Antibody Fv variants against the DNA polymerase V autoproteolytic subunit

The target is the translesion error-prone DNA polymerase V autoproteolytic subunit.

Target sequence: MKVTYLGSAEVPALLRKRVCIPLYSDKVSAGFPSPAQDFVEQTLDLNELCIQHPSATFFVRTQGDSMIEAGIHSGDVLIVDRSLEAKHGDIIIACIHGEMTVKVLELRPSVLLRPKNKAYPAIPITEDSGLEVFGVVTGVVRKFDR

Starting heavy chain (HC) and light chain (LC), each numbered sequentially: VH: QVQLQESGPGLVKPSETLSLTCTVSGFTHDFHFIHWVRQAPGKGLEWLGVINPAAETEYNTPFTSRLTISVDTSKNQFSLKLSSVTAADTAVYYCARELHVSLPHWGQGTLVTVSS VL: EIVLTQSPDFQSVTPKEKVTITCRASQSVEKWVHWYQQKPDQSPKLLIKHASTLMSGIPSRFSGSGSGTDFTLTINSLEAEDAATYYCQQDYSYPWTFGQGTKLEIK

In silico complex, binder last:
Amino acid sequence: MKVTYLGSAEVPALLRKRVCIPLYSDKVSAGFPSPAQDFVEQTLDLNELCIQHPSATFFVRTQGDSMIEAGIHSGDVLIVDRSLEAKHGDIIIACIHGEMTVKVLELRPSVLLRPKNKAYPAIPITEDSGLEVFGVVTGVVRKFDR
Amino acid sequence: QVQLQESGPGLVKPSETLSLTCTVSGFTHDFHFIHWVRQAPGKGLEWLGVINPAAETEYNTPFTSRLTISVDTSKNQFSLKLSSVTAADTAVYYCARELHVSLPHWGQGTLVTVSS
Amino acid sequence: EIVLTQSPDFQSVTPKEKVTITCRASQSVEKWVHWYQQKPDQSPKLLIKHASTLMSGIPSRFSGSGSGTDFTLTINSLEAEDAATYYCQQDYSYPWTFGQGTKLEIK
């Protein structure tokens, strides 16, 4: 899955504005709605939800289908935190063989990059692979067209 | 192997514009966060600013009116321009490449002296 | 702006001794502090990222700790090659800032 850098999550202090919109705790059931629903009167700013370290967070747009089984589709915007240490099972942004990509990092039993699509092979990592990890994907944003 | 190299004139007259170039090599891609840091003789490190892969910049507060950082991605060259210089701008200027919000790759630095 | 204050400013040290350098932030920076070594006429060298993660190729005698406002760089058995100036740096928010530096000399 190819990625295109969109920009940083950091906003100058004079331009920072909280957009607090109600977050409700009730779940939408896929068959039988509850007759009693709880509401949370708390407000939510999406930036506060999704961004823990703004100066270290950037966005990319994806192209391709190698991560569809992880819920990442072509055209999605990924939230990437470049301050996090990548762990086994993390979805990462990396460069390998000169190509920028999104994959799952696996560290055991051996180091490899795994796509989340059965049609694509995993990429084994050796000392000569030239792997550079740019950050850990912490969220996905998909805006539906009308 | 990653290499950063600063270049530019070593002497700049007061009130003129200091202009430096940083060339990044050892990569087959142009995904770089490039920082500029300076160090006055006998003093500590001072962060000047950063440019991201979308060519957006952040500058340290004292420099917002005088500093321009830019990129020519076709050449992997990053430029720093500091206008209206004074003797206080005499320093070694470094470019550095960020990885994981730290600076593991630094250029050799170039001394710029502001003097008439 | 987040101010980083290092202590001490200067220390003369006997080889094989343990050295501790502190960095105090003016507000919490969580774990987002890094340590650099700079020898005379050289570029800074990253030693430790994210308070405690030792960079590849750095001797194991170096270690870092801390979170919030108080951070420590430790050199467990000082060697002559460790004579340098050491800087902490925060990336919690822009502008990025460095501590004023701690110069270590060998007795």

Every structure and binding outcome here comes from prediction, and none has been measured.

1. HC F31L lowers predicted affinity. In the starting design, Phe31 of CDR-H1 lies against a hydrophobic patch formed by target Tyr5, Phe58, Met100 and Phe134. The leucine variant cannot be placed reliably on the target, so its contacts are unknown, but a smaller, nonaromatic side chain probably covers this patch less well. The start remains the working design.

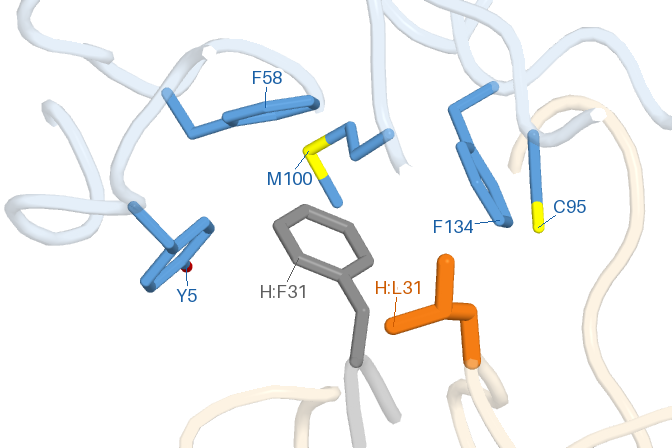
HC F31L, with the old side chain in gray, the new one in orange, and target Tyr5, Phe58, Met100 and Phe134 in blue. In every panel, a dashed line is a polar contact in that particular model; a bond that most other predictions lack is treated as absent in the text.

2. With HC F31W/LC D91R, predicted affinity is higher, and both mutations are carried forward. HC Trp31 keeps the phenylalanine's partners and also reaches target Val3, Thr4, Val60 and Ile93. In CDR-L3, Arg91 gives up the backbone hydrogen bonds that Asp91 makes to target His53 and Ser55, and only grazes the surface. LC Tyr92 loses its bond to target Ser55, while HC Glu56 gains one to the backbone of target Ser8. The broad indole ring is the likelier source of the gain, though this round does not separate the mutations.

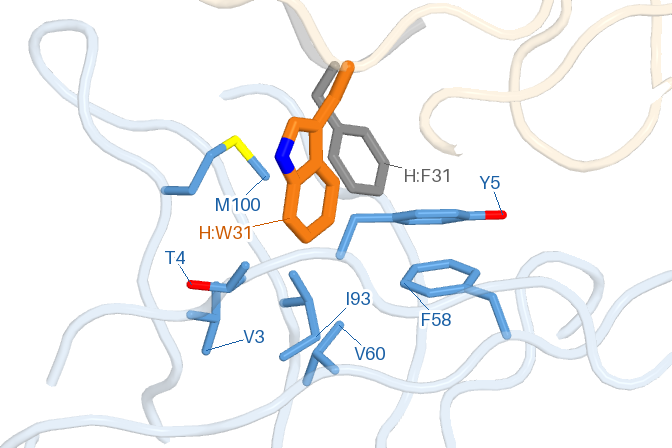
HC F31W among target Val3, Tyr5, Phe58, Val60, Ile93 and Met100.

3. Predicted affinity is much lower for HC H29Y/E56K, which is dropped. In the working design, His29 of CDR-H1 touches target Cys95, Met100 and Phe134 and hydrogen-bonds to Glu132, while Glu56 of CDR-H2 bonds to the target Ser8 backbone. The variant yields no trustworthy model of the complex. Tyrosine may crowd its site, or lysine may fail to replace a hydrogen-bond acceptor, but neither can be singled out.

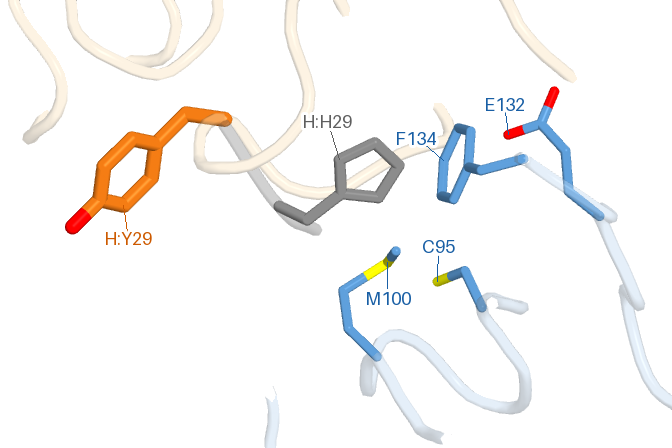
HC H29Y beside target Cys95, Met100, Glu132 and Phe134.

4. HC L99I/LC Y94M leaves predicted affinity about the same. Leu99 of CDR-H3 rests against target Glu132, whereas isoleucine finds no lasting contact. In CDR-L3, methionine retains little of Tyr94's packing against target Glu10. HC His100 also loses its bond to the target Val133 backbone. The contacts do not explain why these losses cost so little, and the pair is not adopted.

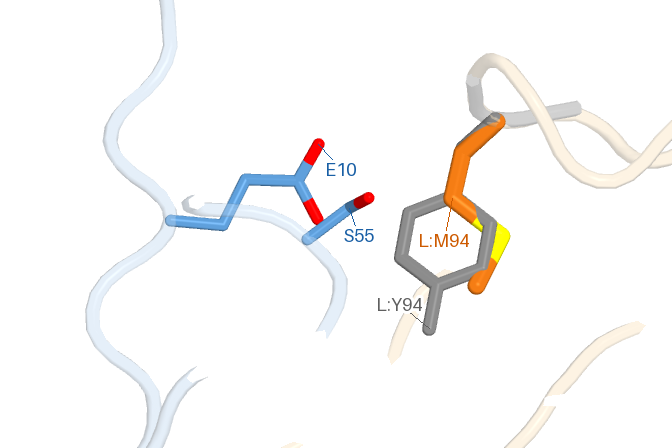
LC Y94M near target Glu10 and Ser55.

5. The pair HC A54L/LC W32H gives lower predicted affinity and is set aside. Leu54 in CDR-H2 keeps alanine's contact with target Tyr5 and adds Leu6, but nearby HC Glu56 loses its bond to target Ser8. In CDR-L1, His32 only brushes target His53, against which the tryptophan packs. Either loss could outweigh the added hydrophobic contact.

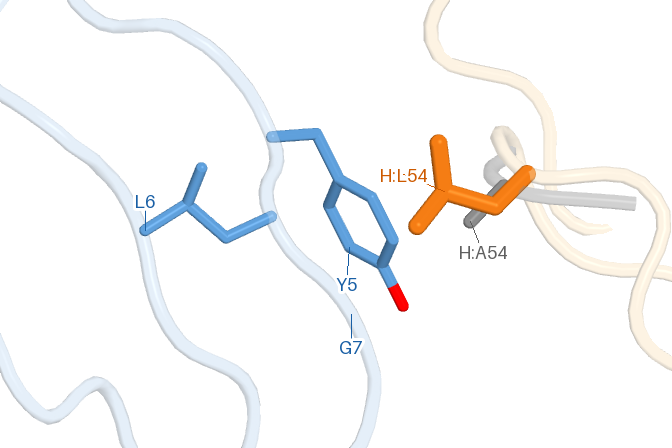
HC A54L alongside target Tyr5, Leu6 and Gly7.

6. HC E58F/LC R91S makes predicted affinity much higher, and both mutations enter the working design. HC Glu58 in CDR-H2 hardly meets target Glu10, while phenylalanine lies against both Ser8 and Glu10 and removes a possible repulsion between acids. LC Ser91 restores the backbone bond to target His53. Around it, LC Tyr92 regains its bond to target Ser55, LC Trp32 again touches target Ser83, and LC Tyr94 bonds to target Arg82. A small residue may let CDR-L3 settle closer, so both mutations plausibly contribute.

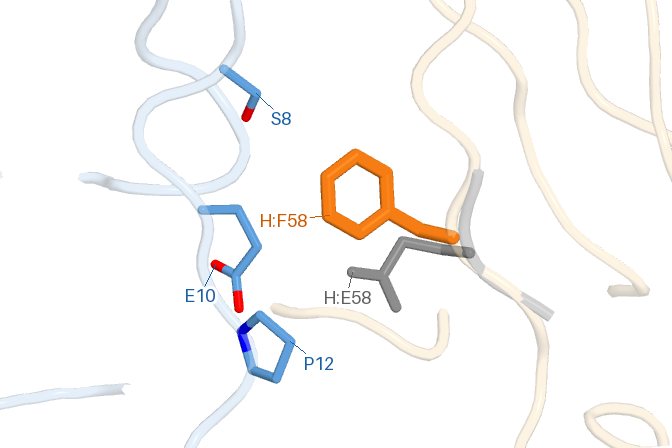
HC E58F with target Ser8, Glu10 and Pro12.

7. Much lower predicted affinity follows from HC W31I, so tryptophan stays. Of the wide patch beneath the indole, isoleucine reaches only target Met100 and Phe134. A short, branched side chain seems unable to span these strands.

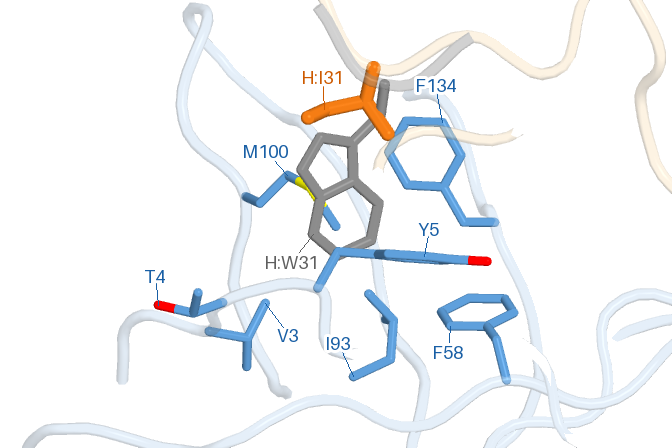
HC W31I among target Val3, Tyr5, Phe58, Ile93, Met100 and Phe134.

8. For HC P53Q/A54I, predicted affinity is lower, and the working design stands. Both original CDR-H2 residues sit against target Tyr5. Ile54 holds that contact, but Gln53 nearly loses it. HC Phe33 also separates from target Phe58, although HC Glu56 gains packing against target Ser8. Losing proline's rigidity or adding bulk next to it may shift the loop.

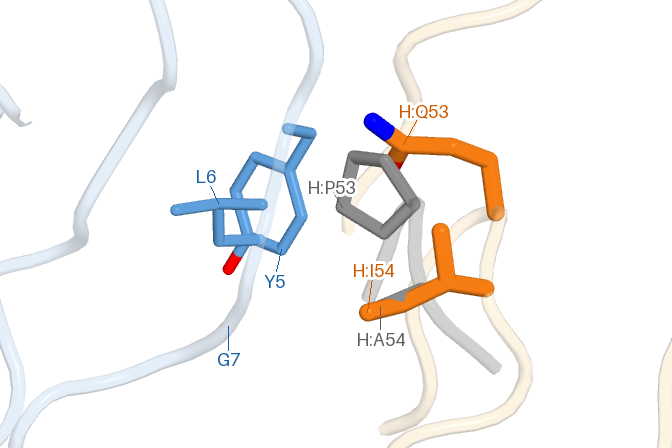
HC P53Q/A54I next to target Tyr5, Leu6 and Gly7.

9. Predicted affinity is essentially unchanged by LC S93I, which is not kept. Serine and isoleucine alike only skim target Ser55, so this CDR-L3 position appears to offer little surface to bury. The salt bridge from framework LC Lys49 to target Glu85 disappears without evident cost.

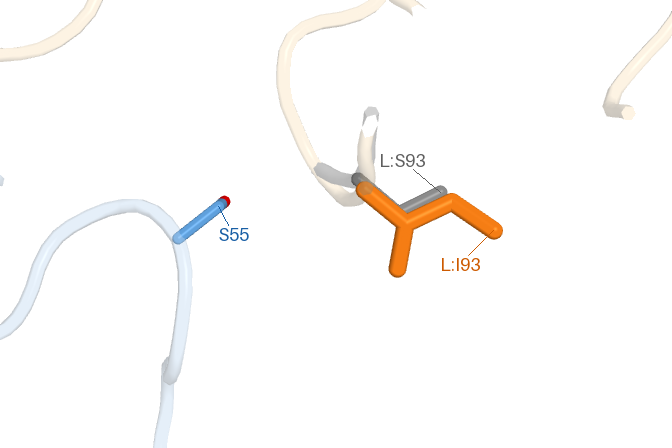
LC S93I near target Ser55.

10. HC W31Y results in much lower predicted affinity and is discarded. Tyrosine retains target Tyr5, Met100 and Phe134 but misses Val3, Thr4, Phe58, Val60 and Ile93. HC Phe33 loses target Phe58 as well. Aromatic character alone seems insufficient: the single ring covers less area, and its hydroxyl may suit the nonpolar patch poorly.

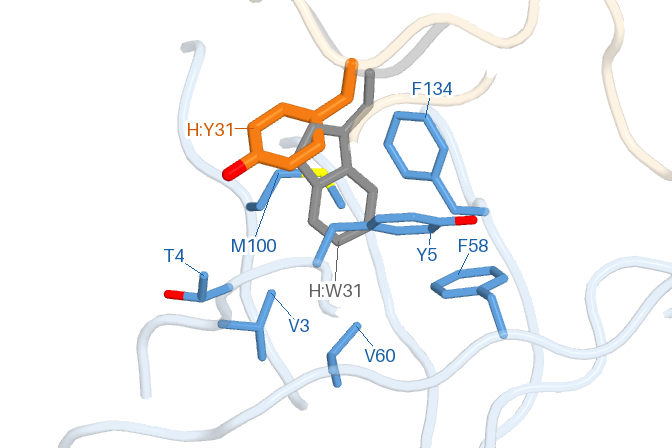
HC W31Y among target Val3, Tyr5, Phe58, Val60, Met100 and Phe134.

11. With HC F27Q/F33Y, both in CDR-H1, predicted affinity stays roughly level. HC position 27 is scarcely in contact with target Glu132 in either form. HC Tyr33 keeps the ring contacts with target Tyr5 and Arg82 and adds a hydrogen bond to Tyr5, but loses target Phe58. These effects may cancel, and neither mutation is retained.

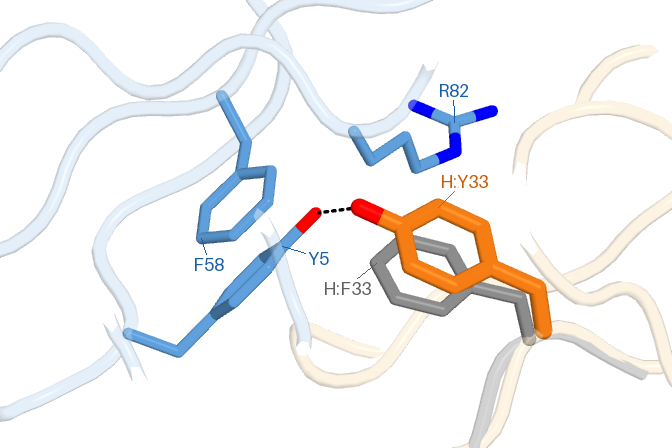
HC F33Y with target Tyr5, Phe58 and Arg82.

12. HC V101S has lower predicted affinity than the working design, so valine remains. This CDR-H3 side chain nestles against target Ala56 and Ser83, whereas serine reaches only Ser83. The loss of nonpolar contact with the alanine is the likely cause.

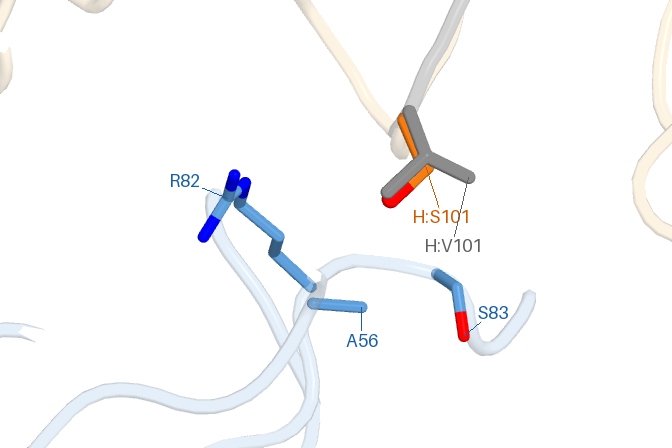
HC V101S beside target Ala56, Arg82 and Ser83.

13. Predicted affinity is higher with HC H100N, which joins the working design. His100 in CDR-H3 hydrogen-bonds to the backbone of target Val133, and asparagine bonds to the backbones of both Val133 and Arg82. Its compact amide, able to donate and accept, may fit these main-chain groups better. The gain comes despite loss of the salt bridge between LC Lys49 and target Glu85.

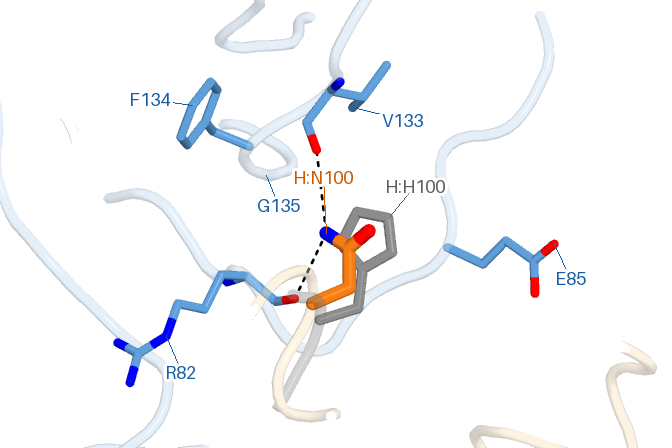
HC H100N with target Arg82, Glu85, Val133, Phe134 and Gly135.

14. LC W32L brings higher predicted affinity and is kept. Leucine touches target Ser83 as tryptophan does, but LC His50 in CDR-L2 now bonds to that serine's backbone and lies against target Ser83 and Glu85. Meanwhile, target Arg82 loses its hydrogen bonds with HC Asn100 and LC Tyr94 and its packing with HC Glu98. A smaller nonpolar residue may give CDR-L2 room to approach, though the contacts leave unclear why the trade is favorable.

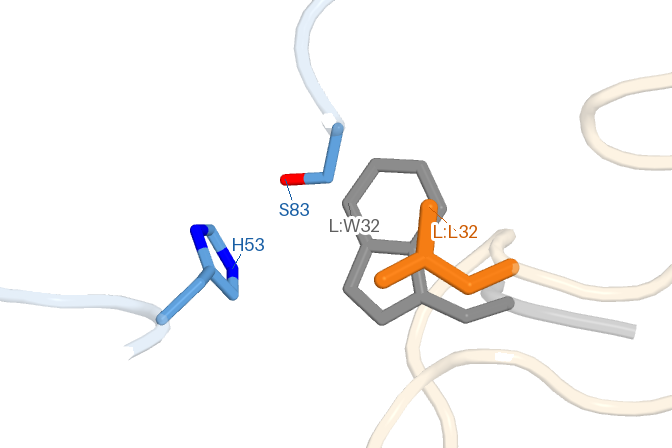
LC W32L near target His53 and Ser83.

The best design overall comes from round 14. It carries HC F31W/E58F/H100N and LC W32L/D91S, its modelled interface is confident, and its predicted affinity is much higher than that of the start.

Final sequence: VH: QVQLQESGPGLVKPSETLSLTCTVSGFTHDWHFIHWVRQAPGKGLEWLGVINPAAETFYNTPFTSRLTISVDTSKNQFSLKLSSVTAADTAVYYCARELNVSLPHWGQGTLVTVSS VL: EIVLTQSPDFQSVTPKEKVTITCRASQSVEKLVHWYQQKPDQSPKLLIKHASTLMSGIPSRFSGSGSGTDFTLTINSLEAEDAATYYCQQSYSYPWTFGQGTKLEIK

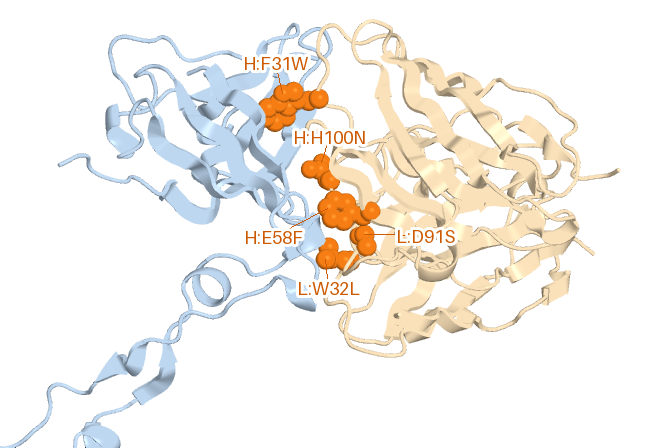
The whole final complex, with the target in pale blue, the binder in pale orange and side chains that differ from the start as orange spheres.

Against this target, the predictions most clearly favor tryptophan at HC 31, spanning the hydrophobic strand surface around target Tyr5, Phe58, Met100 and Phe134. They also favor asparagine at HC 100 facing the target backbone, nonpolar valine at HC 101, and leucine over tryptophan at LC 32. Phenylalanine at HC 58 and serine at LC 91 are supported as a pair. Salt bridges from HC Arg97 to target Glu132 and from HC Glu98 to target Arg82 appear in both the starting and final models, though no round tests them.

The predictions argue against smaller side chains at HC 31 and serine at HC 101. On evidence from paired mutations only, they also discourage HC H29Y/E56K, HC P53Q/A54I and HC A54L/LC W32H, so the safer choice is to retain HC His29, Pro53, Ala54 and Glu56.